# An antibody Fv against a Nitrosopumilus output domain-containing protein

The target's only tryptophan sits on a helix that also presents three arginines and an aspartate, giving an antibody a surface that is part aromatic and part charged. The target is a Nitrosopumilus output domain-containing protein from Ignicoccus, possibly a single domain of it. All structures and binding outcomes here come from a structure prediction model, and none is measured.

Target sequence: MPKYPDFLRQVFNVVIAEHQNEIGSRLASDLRRMVWTAESKFKFNSFEVEDPREGLKKYFETEFAEVLKLLKPYKNVVEDLIEKVEEYYGKELAEILREKYKKIVSKEN

Starting Fv: VH: EVQLVQSGAEVKKPGSSVKVSCKASGGSFNNYEYSWVRQAPGQGLEWMGGYDAFAGMANYAQKFQGRVTITADESTSTAYMELSSLRSEDTAVYYCARGEYIEVGKGKLSLGVTAYWGQGTLVTVSS VL: DIQMTQSPSSLSASVGDRVTITCRASQSIHRSLNWYQQKPGKAPKLLIYDASSLQSGVPSRFSGSGSGTDFTLTISSLQPEDFATYYCQQDFNTPYTFGQGTKLEIK

Folding the sequences together gives this model.
């Protein structure tokens, strides 16, 4: 059993599924596909690497911004995601997401 | 280069079933979503359901839940729609359509826009 | 389910006219709205996606606008080949419903 939960299957998917009626079927499907395809590129599959946090950090600092841009109108969804990332992966990764989302909302990108 | 070729017209009796095929070419079958849309004579377009080949999952409009089954055979790049317990009001042209995706940057963003349509399959249900 | 209501159901116009067709969603669909053209005996043809993006190969006289619940398809200078039925479709949430259609007749 991996030390950390699988970001896609246990963290991101749970958040998206809980909010699917609000964000819509099309967006939910697209977001899952984006995160799923990033998993091998950034190496954050907990069944394939011992510690996914370095891969998640690189993803959160770069291409995950596209996911956050699509979630811009859905502050409650992003806040739920940040809260779960903090719970499972720690404050450092959650703060990266918080700062990235803050910039997107303020249009400072 | 993208083609969706559907099976031929069918004449069916009430209470029977029909299975329409949609053979896709161009691109990898598993990268796309496929939709089934019907149109009764003189009527508008009606979305019946779809198959997300990437996820391997089907979804259906509630109106058809329990009567429609959407499946795929990846080895032949073919999507199928089966409609059971046919009634005269199921007389329609049945279309398959493929979602198109737009890749964006390294994060890859998808938009499932139905740009490609099959030629349509007329299913006539009469006693 | 999200209901899509088109207006008008039919209209007649002359070549060269500016034509406007509207589509209203029963709830916000943001920009998840597509427009199709269908001629008798043919499959629908995608014109506009994501509310305002013009599909490749579609003449520039076609344009789309709107977001939220109210959307518009405009043909700036009607041509004889534009005789068809037009449909909007939302692809925000399943079932991805269509409007009832607008039949455009050219005088």
């Amino acid at each position: 059993m991996p030390k950390y939960p699988d970001f896609l299957r246990q963290v991101f998917n749970v958040v998206i599924a809980e909010h699917q009626n609000e964000i819509g079927s099309r967006l939910a499907s697209d977001l899952r596909r984006m995160v799923w395809t990033a998993e091998s590129k950034f190496k954050f599959n907990s069944f394939e690497v011992e510690d996914p946090r370095e891969g998640l950090k690189k993803y959160f600092e770069t291409e995950f911004a596209e996911v956050l841009k699509l979630l811009k109108p859905y502050k409650n969804v992003v806040e739920d995601l940040i809260e779960k990332v903090e719970e499972y992966y720690g404050k450092e990764l959650a703060e990266i997401l918080r700062e990235k989302y803050k910039k997107i909302v303020s249009k400072e990108n | 280069e993208v083609q969706l070729v559907q099976s031929g017209a069918e004449v069916k009796k009430p209470g029977s079933s029909v299975k329409v095929s949609c053979k896709a070419s161009g691109g990898s079958f598993n990268n796309y979503e496929y939709s089934w849309v019907r149109q009764a004579p003189g009527q508008g377009l009606e979305w019946m359901g779809g198959y997300d080949a990437f996820a391997g999952m089907a979804n259906y409009a509630q109106k058809f839940q329990g009567r429609v089954t959407i499946t795929a055979d990846e080895s032949t790049s073919t999507a199928y729609m089966e409609l059971s317990s046919l009634r005269s009001e199921d007389t329609a042209v049945y279309y398959c359509a493929r979602g198109e995706y737009i890749e964006v940057g390294k994060g890859k963003l998808s938009l499932g826009v139905t740009a490609y349509w099959g030629q349509g399959t007329l299913v006539t249900v009469s006693s | 389910d999200i209901q899509m209501t088109q207006s008008p159901s039919s209209l007649s116009a002359s070549v060269g006219d500016r034509v406007t067709i509207t589509c209203r969603a029963s709830q916000s669909i943001h920009r998840s709205l597509n427009w199709y053209q269908q001629k008798p005996g043919k499959a629908p043809k995608l014109l506009i996606y994501d509310a305002s993006s013009l599909q490749s190969g579609v003449p520039s006289r076609f344009s789309g606008s709107g977001s939220g619940t109210d959307f518009t398809l405009t043909i700036s200078s009607l041509q004889p080949e534009d005789f068809a039925t037009y449909y909007c479709q939302q692809d925000f949430n399943t079932p991805y419903t269509f409007g009832q259609g607008t039949k455009l007749e050219i005088k």

Numbering is sequential along each chain. Antibody residues are marked heavy or light, and unmarked residues belong to the target.

In the starting model, heavy E33 forms a salt bridge with R26, heavy F54 lies against R33 and W36, and heavy L109 meets L70. Light F92, N93, T94 and Y96, all in CDR-L3, gather around I23 to R26, while light H30 hydrogen-bonds to Y74. Each mutant is built on the best design so far, the incumbent, and compared with it.

## The heavy chain along the arginine-rich helix

Heavy E33F + heavy F54L is predicted to be severely damaging. The mutant cannot be placed reliably on the target, so its contacts are unknown. Phenylalanine in CDR-H1 cannot reproduce the glutamate's salt bridge to R26, a plausible cause, although the aromatic ring facing R33 and W36 is removed at the same time. The starting design remains the incumbent.

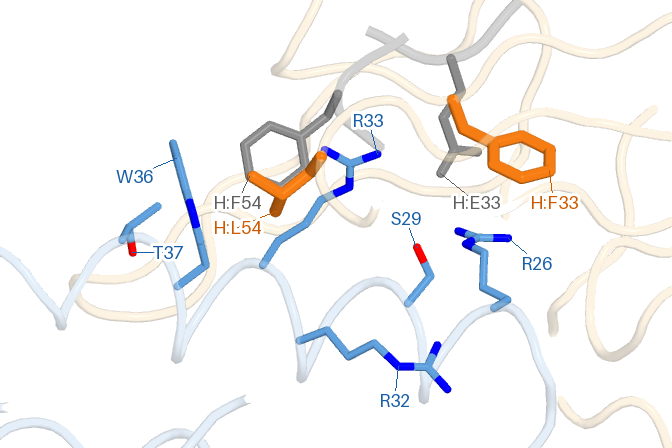
Heavy E33F + heavy F54L near target R26, R33 and W36, with old side chains in gray, new ones in orange and target residues in blue. Here and below, any dashes link polar atoms that lie close in one sampled model; a bond that most other predictions lack is treated as absent in the text.

With heavy F54V + heavy G99T, computed binding goes up. The valine in CDR-H2 keeps the contact with W36 and meets R32 in place of R33. The threonine in CDR-H3 just grazes R26, where glycine had no consistent contact. Nearby, heavy D52 gains a salt bridge to R32, heavy N31 settles against W36, and heavy K108 reaches E63. The smaller side chain may let CDR-H2 sit closer to the helix, though the two substitutions are not separated. This mutant becomes the incumbent.

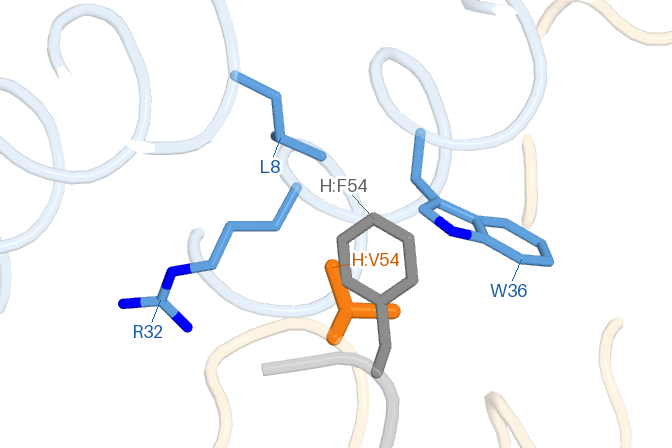
Heavy F54V beside target L8, R32 and W36, with the old binder laid onto the new pose.

Heavy V54F + heavy G112L is inferior by the score. The restored phenylalanine returns to R33 and W36, and both the heavy D52 salt bridge and the heavy N31 contact disappear, supporting the idea that valine leaves room for its neighbours to engage. Heavy position 112 also gives up a backbone hydrogen bond to D30 for a faint contact with R26, so either substitution could be responsible. Neither is kept.

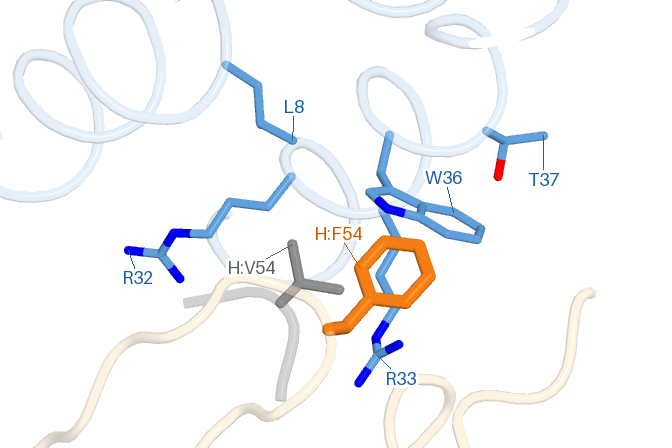
Heavy V54F among target L8, R32, R33, W36 and T37.

## CDR-H3 and the surrounding loops

The predicted effect of heavy L111S + heavy V113T is positive. Leucine only brushes D30, whereas the serine hydroxyl hydrogen-bonds to it, a natural match for a carboxylate. Heavy Y101 now also rests against D30 and hydrogen-bonds to both D30 and R26, while heavy K108 leaves E63. Heavy position 113 has no lasting target contact as either valine or threonine. The serine offers the more direct explanation, but an indirect contribution from the threonine is possible. Both pass into the new incumbent.

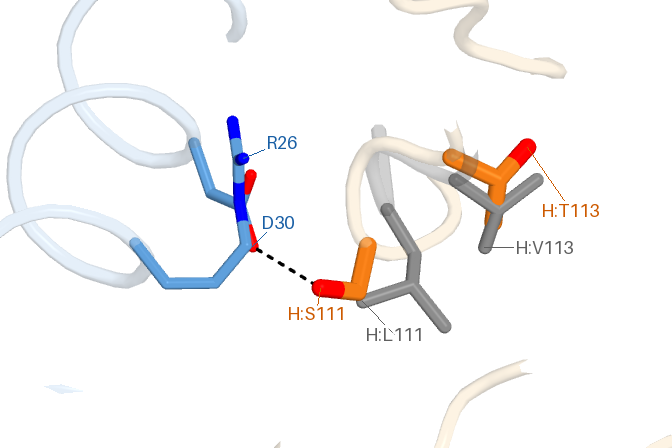
Heavy L111S + heavy V113T with target R26 and D30.

Heavy G105S + light D91N is expected to reduce affinity sharply. Heavy position 105 stays clear of the target before and after. Light D91 lies against R26, and its neutral replacement is only marginally in touch. Heavy A55 loses R32, and heavy G112 loses its backbone bond to D30. Asparagine may hold the arginine less well, or serine may restrict a loop shape that glycine allows. The incumbent stands.

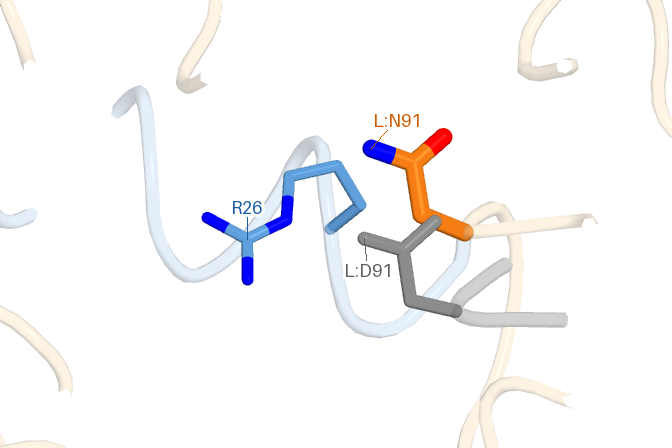
Light D91N next to target R26.

For heavy V54Y + heavy Y101I, computed binding drops steeply. In the incumbent, the valine nestles among L8, R32, R33 and W36. Tyrosine loses L8, keeps the others, and adds hydrogen bonds to S29 and, through its backbone, to W36. Isoleucine at heavy position 101 retains R33 but has no hydroxyl to bond with R26 and D30. The heavy N31, A55 and G112 contacts also go. The new hydrogen bonds apparently fail to make up for these losses, and the mutant is set aside.

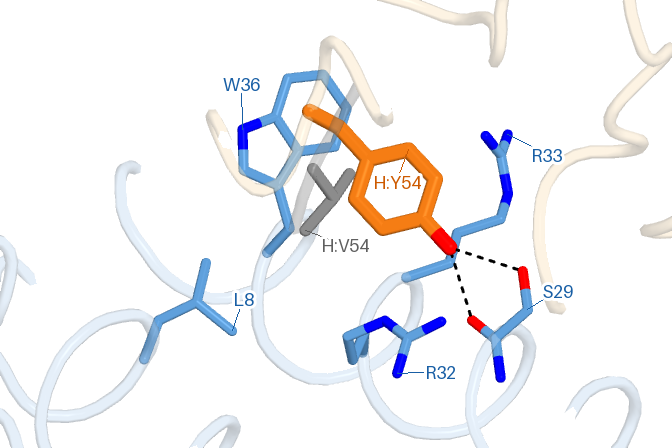
Heavy V54Y with target L8, S29, R32, R33 and W36.

Heavy S28D + light N93D has a strongly negative predicted effect. The CDR-H1 position loses its slight contact with W36. In CDR-L3, aspartate still bonds to the S25 side chain but no longer to its backbone, plausibly because it lacks asparagine's amide donor. R26 switches partners, forming salt bridges with light D50 and D91 while leaving heavy E33 and Y101, and heavy S111 lets go of D30. Fresh salt bridges thus come with a disrupted heavy-chain network. Neither substitution is carried forward.

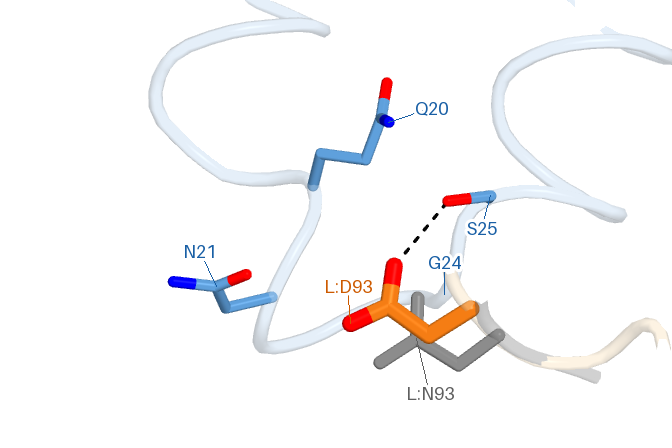
Light N93D near target Q20, N21, G24 and S25.

At the tip of CDR-H3, heavy K106Y + heavy G107R is far inferior by the score. The lysine's contact with E63 is lost, as is the glycine's backbone hydrogen bond to the same residue. The arginine reaches M34 and L70 and forms a salt bridge with E66, and light T94 gains contact with S25. However, R26 again trades heavy E33 and Y101 for light D50 and D91, and heavy D52 parts from R32. A locally attractive ion pair seems to come at the price of the wider fit, and the incumbent is unchanged.

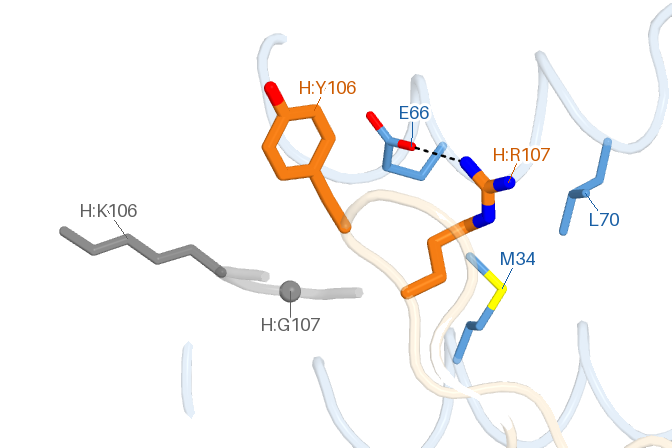
Heavy K106Y + heavy G107R with target M34, E66 and L70, the old binder laid onto the new pose.

## CDR-L3 at the start of the helix

Light D91M + light Y96T is predicted to be highly damaging. In the incumbent, these residues lie against R26 and S25 respectively, but the mutant yields no trustworthy pose. Threonine is much shorter than tyrosine and may leave a gap beside S25, while methionine brings a flexible, uncharged chain to the arginine. Their effects cannot be told apart, and both are dropped.

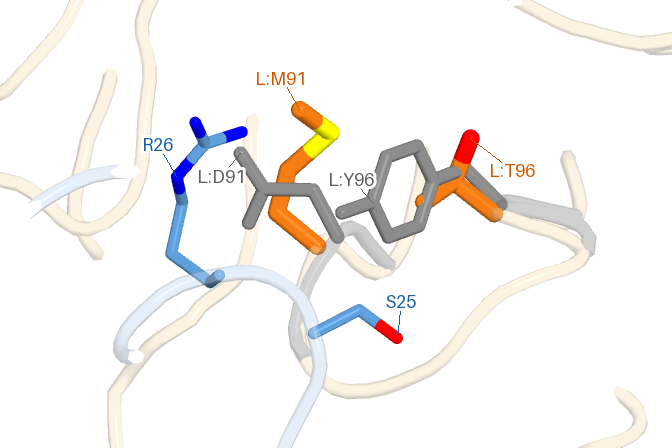
Light D91M + light Y96T near target S25 and R26, with the mutant laid onto the earlier design's pose.

Light D91W + light F92Q is expected to enhance affinity. Tryptophan takes over the contact with R26, and its broad ring could suit the flat, cationic guanidinium group. A negative charge at light position 91 is therefore not required in the model. Glutamine gives up the phenylalanine's contact with G24 but preserves the backbone-to-backbone hydrogen bonds with S25 and R26, which need no particular side chain. The gain belongs to the pair, and this mutant becomes the incumbent.

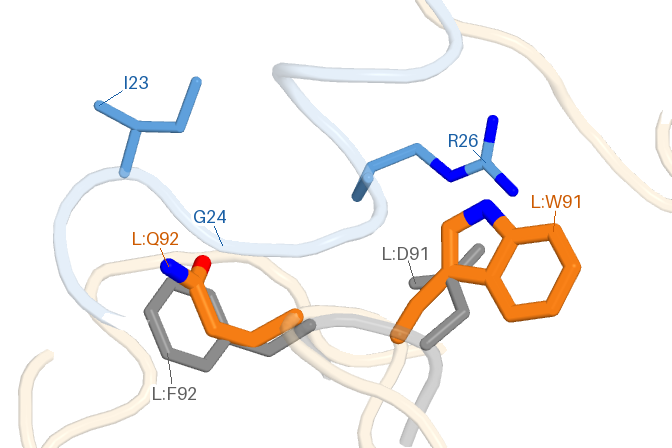
Light D91W + light F92Q with target I23, G24 and R26.

## Polar contacts and the edges of the site

Computed binding goes down markedly with heavy E33V + heavy S111T. Valine forfeits the R26 salt bridge and only skims S29 and R33. Threonine, despite its hydroxyl, rests against R26 instead of bonding to D30. Heavy Y101 shifts a hydrogen bond from R26 to S29, heavy G112 loses D30, and R26 turns to light S32 and D50. Once more, that arginine's move toward the light chain accompanies a poorer prediction. The incumbent keeps its glutamate and serine.

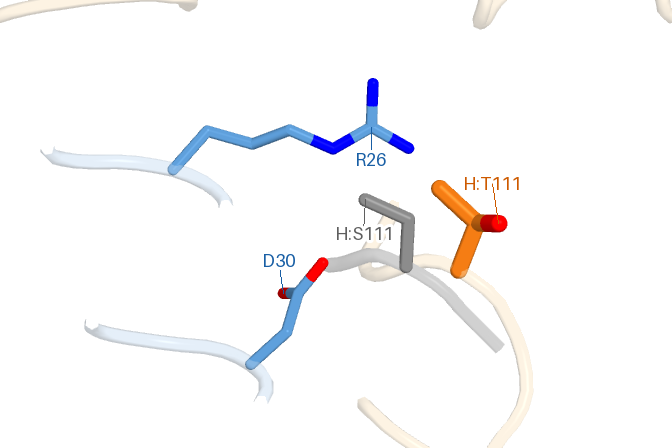
Heavy S111T beside target R26 and D30.

Heavy N31E + heavy K108N is predicted to reduce affinity substantially. The glutamate stays against W36 and adds a backbone hydrogen bond to R33, but forms no salt bridge. The asparagine loses the lysine's contact with E66, perhaps because it is shorter and uncharged. Contacts also break between heavy V54 and L8, heavy A55 and R32, and heavy Y101 and R26, suggesting that the disturbance spreads across the site. The mutant is discarded.

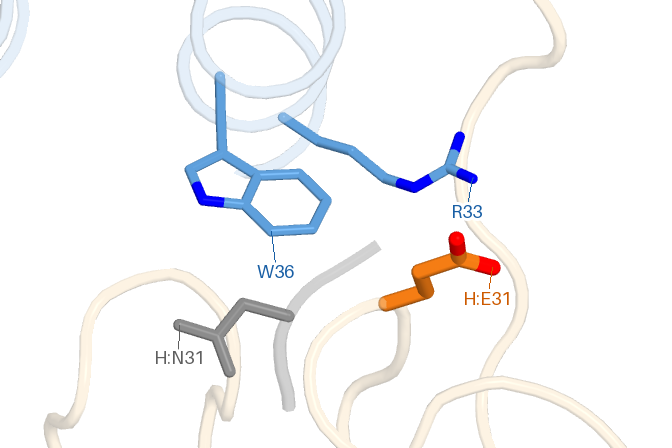
Heavy N31E with target R33 and W36.

Heavy D52Y + light Y96F scores as greatly inferior. No dependable pose emerges. Tyrosine puts a bulky neutral ring where aspartate forms the R32 salt bridge, while the light-chain substitution merely removes a hydroxyl from the ring beside S25. The heavy-chain change is the likelier cause on chemical grounds, but it is not isolated. Neither enters the incumbent.

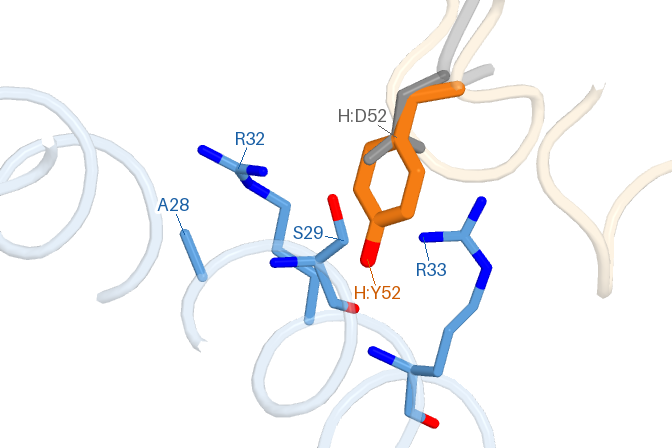
Heavy D52Y near target A28, S29, R32 and R33, with the mutant laid onto the earlier design's pose.

The predicted effect of heavy F29Y + heavy G107E is heavily negative. Both original residues are peripheral, with the phenylalanine grazing W36 and the glycine lightly meeting M34, E63 and E66. The mutant's placement is too uncertain for contacts to explain the result. Glutamate could be repelled by the two target glutamates, but arginine here also belongs to a poor mutant, so the loop may simply need glycine's small size or flexibility. The incumbent is retained.

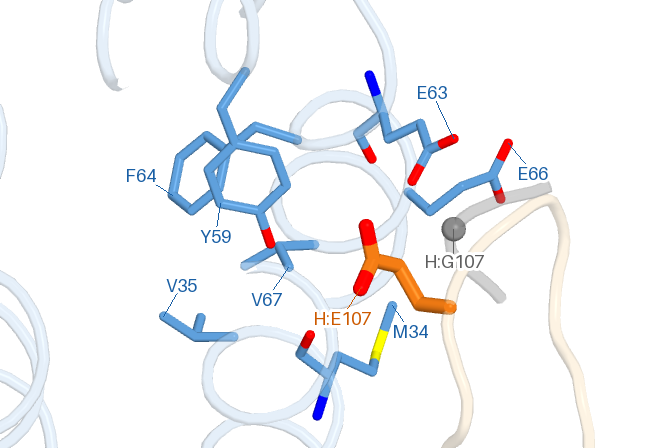
Heavy G107E near target M34, E63 and E66, with the mutant laid onto the earlier design's pose.

With heavy D52Y + heavy Y101H, computed binding falls a long way. The model again finds no convincing arrangement. The R32 salt bridge is removed, and histidine may be too short to reproduce the tyrosine's hydrogen bonds to R26 and D30 while lying against R33. Both mutants containing heavy D52Y fare badly, which casts suspicion on it without clearing the histidine. These substitutions are not adopted.

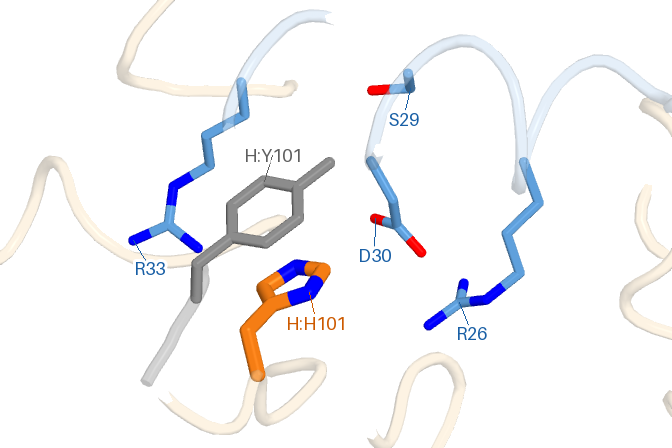
Heavy Y101H among target R26, S29, D30 and R33.

## The resulting interface

The best design carries heavy F54V + G99T + L111S + V113T and light D91W + F92Q. It is far superior to the start by the score, and its interface is predicted with confidence.

Final Fv: VH: EVQLVQSGAEVKKPGSSVKVSCKASGGSFNNYEYSWVRQAPGQGLEWMGGYDAVAGMANYAQKFQGRVTITADESTSTAYMELSSLRSEDTAVYYCARTEYIEVGKGKLSSGTTAYWGQGTLVTVSS VL: DIQMTQSPSSLSASVGDRVTITCRASQSIHRSLNWYQQKPGKAPKLLIYDASSLQSGVPSRFSGSGSGTDFTLTISSLQPEDFATYYCQQWQNTPYTFGQGTKLEIK

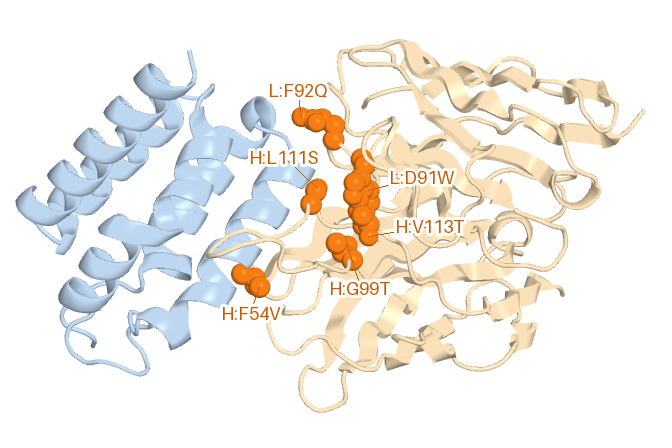
The whole final complex, with the target in pale blue, the binder in pale orange and side chains that differ from the start as orange spheres.

The predictions favor a binder organized around R26 and D30. R26 takes a carboxylate from heavy E33, a hydrogen bond from heavy Y101 and an aromatic neighbour in light W91. D30 takes hydrogen bonds from heavy Y101, the small hydroxyl side chain of heavy S111 and the backbone of heavy G112.

Further along the helix, the favored arrangement has an aspartate at heavy position 52 for R32, a compact valine at heavy position 54 among L8, R32 and W36, and heavy N31 against W36. CDR-H3 lays heavy L109 on R33 and M34, and offers lysines at heavy positions 106 and 108 to E63 and E66. CDR-L3 holds S25 through the backbone of light Q92, the polar side chains of light N93 and T94, and the ring of light Y96.

Because substitutions come in pairs, preferences at single positions remain inferences. The predictions argue against removing the heavy-chain carboxylates that meet R26 and R32, placing large rings at heavy positions 52 and 54, replacing the glycines at heavy positions 105, 107 and 112, or gaining salt bridges that draw R26 away from heavy E33 and Y101.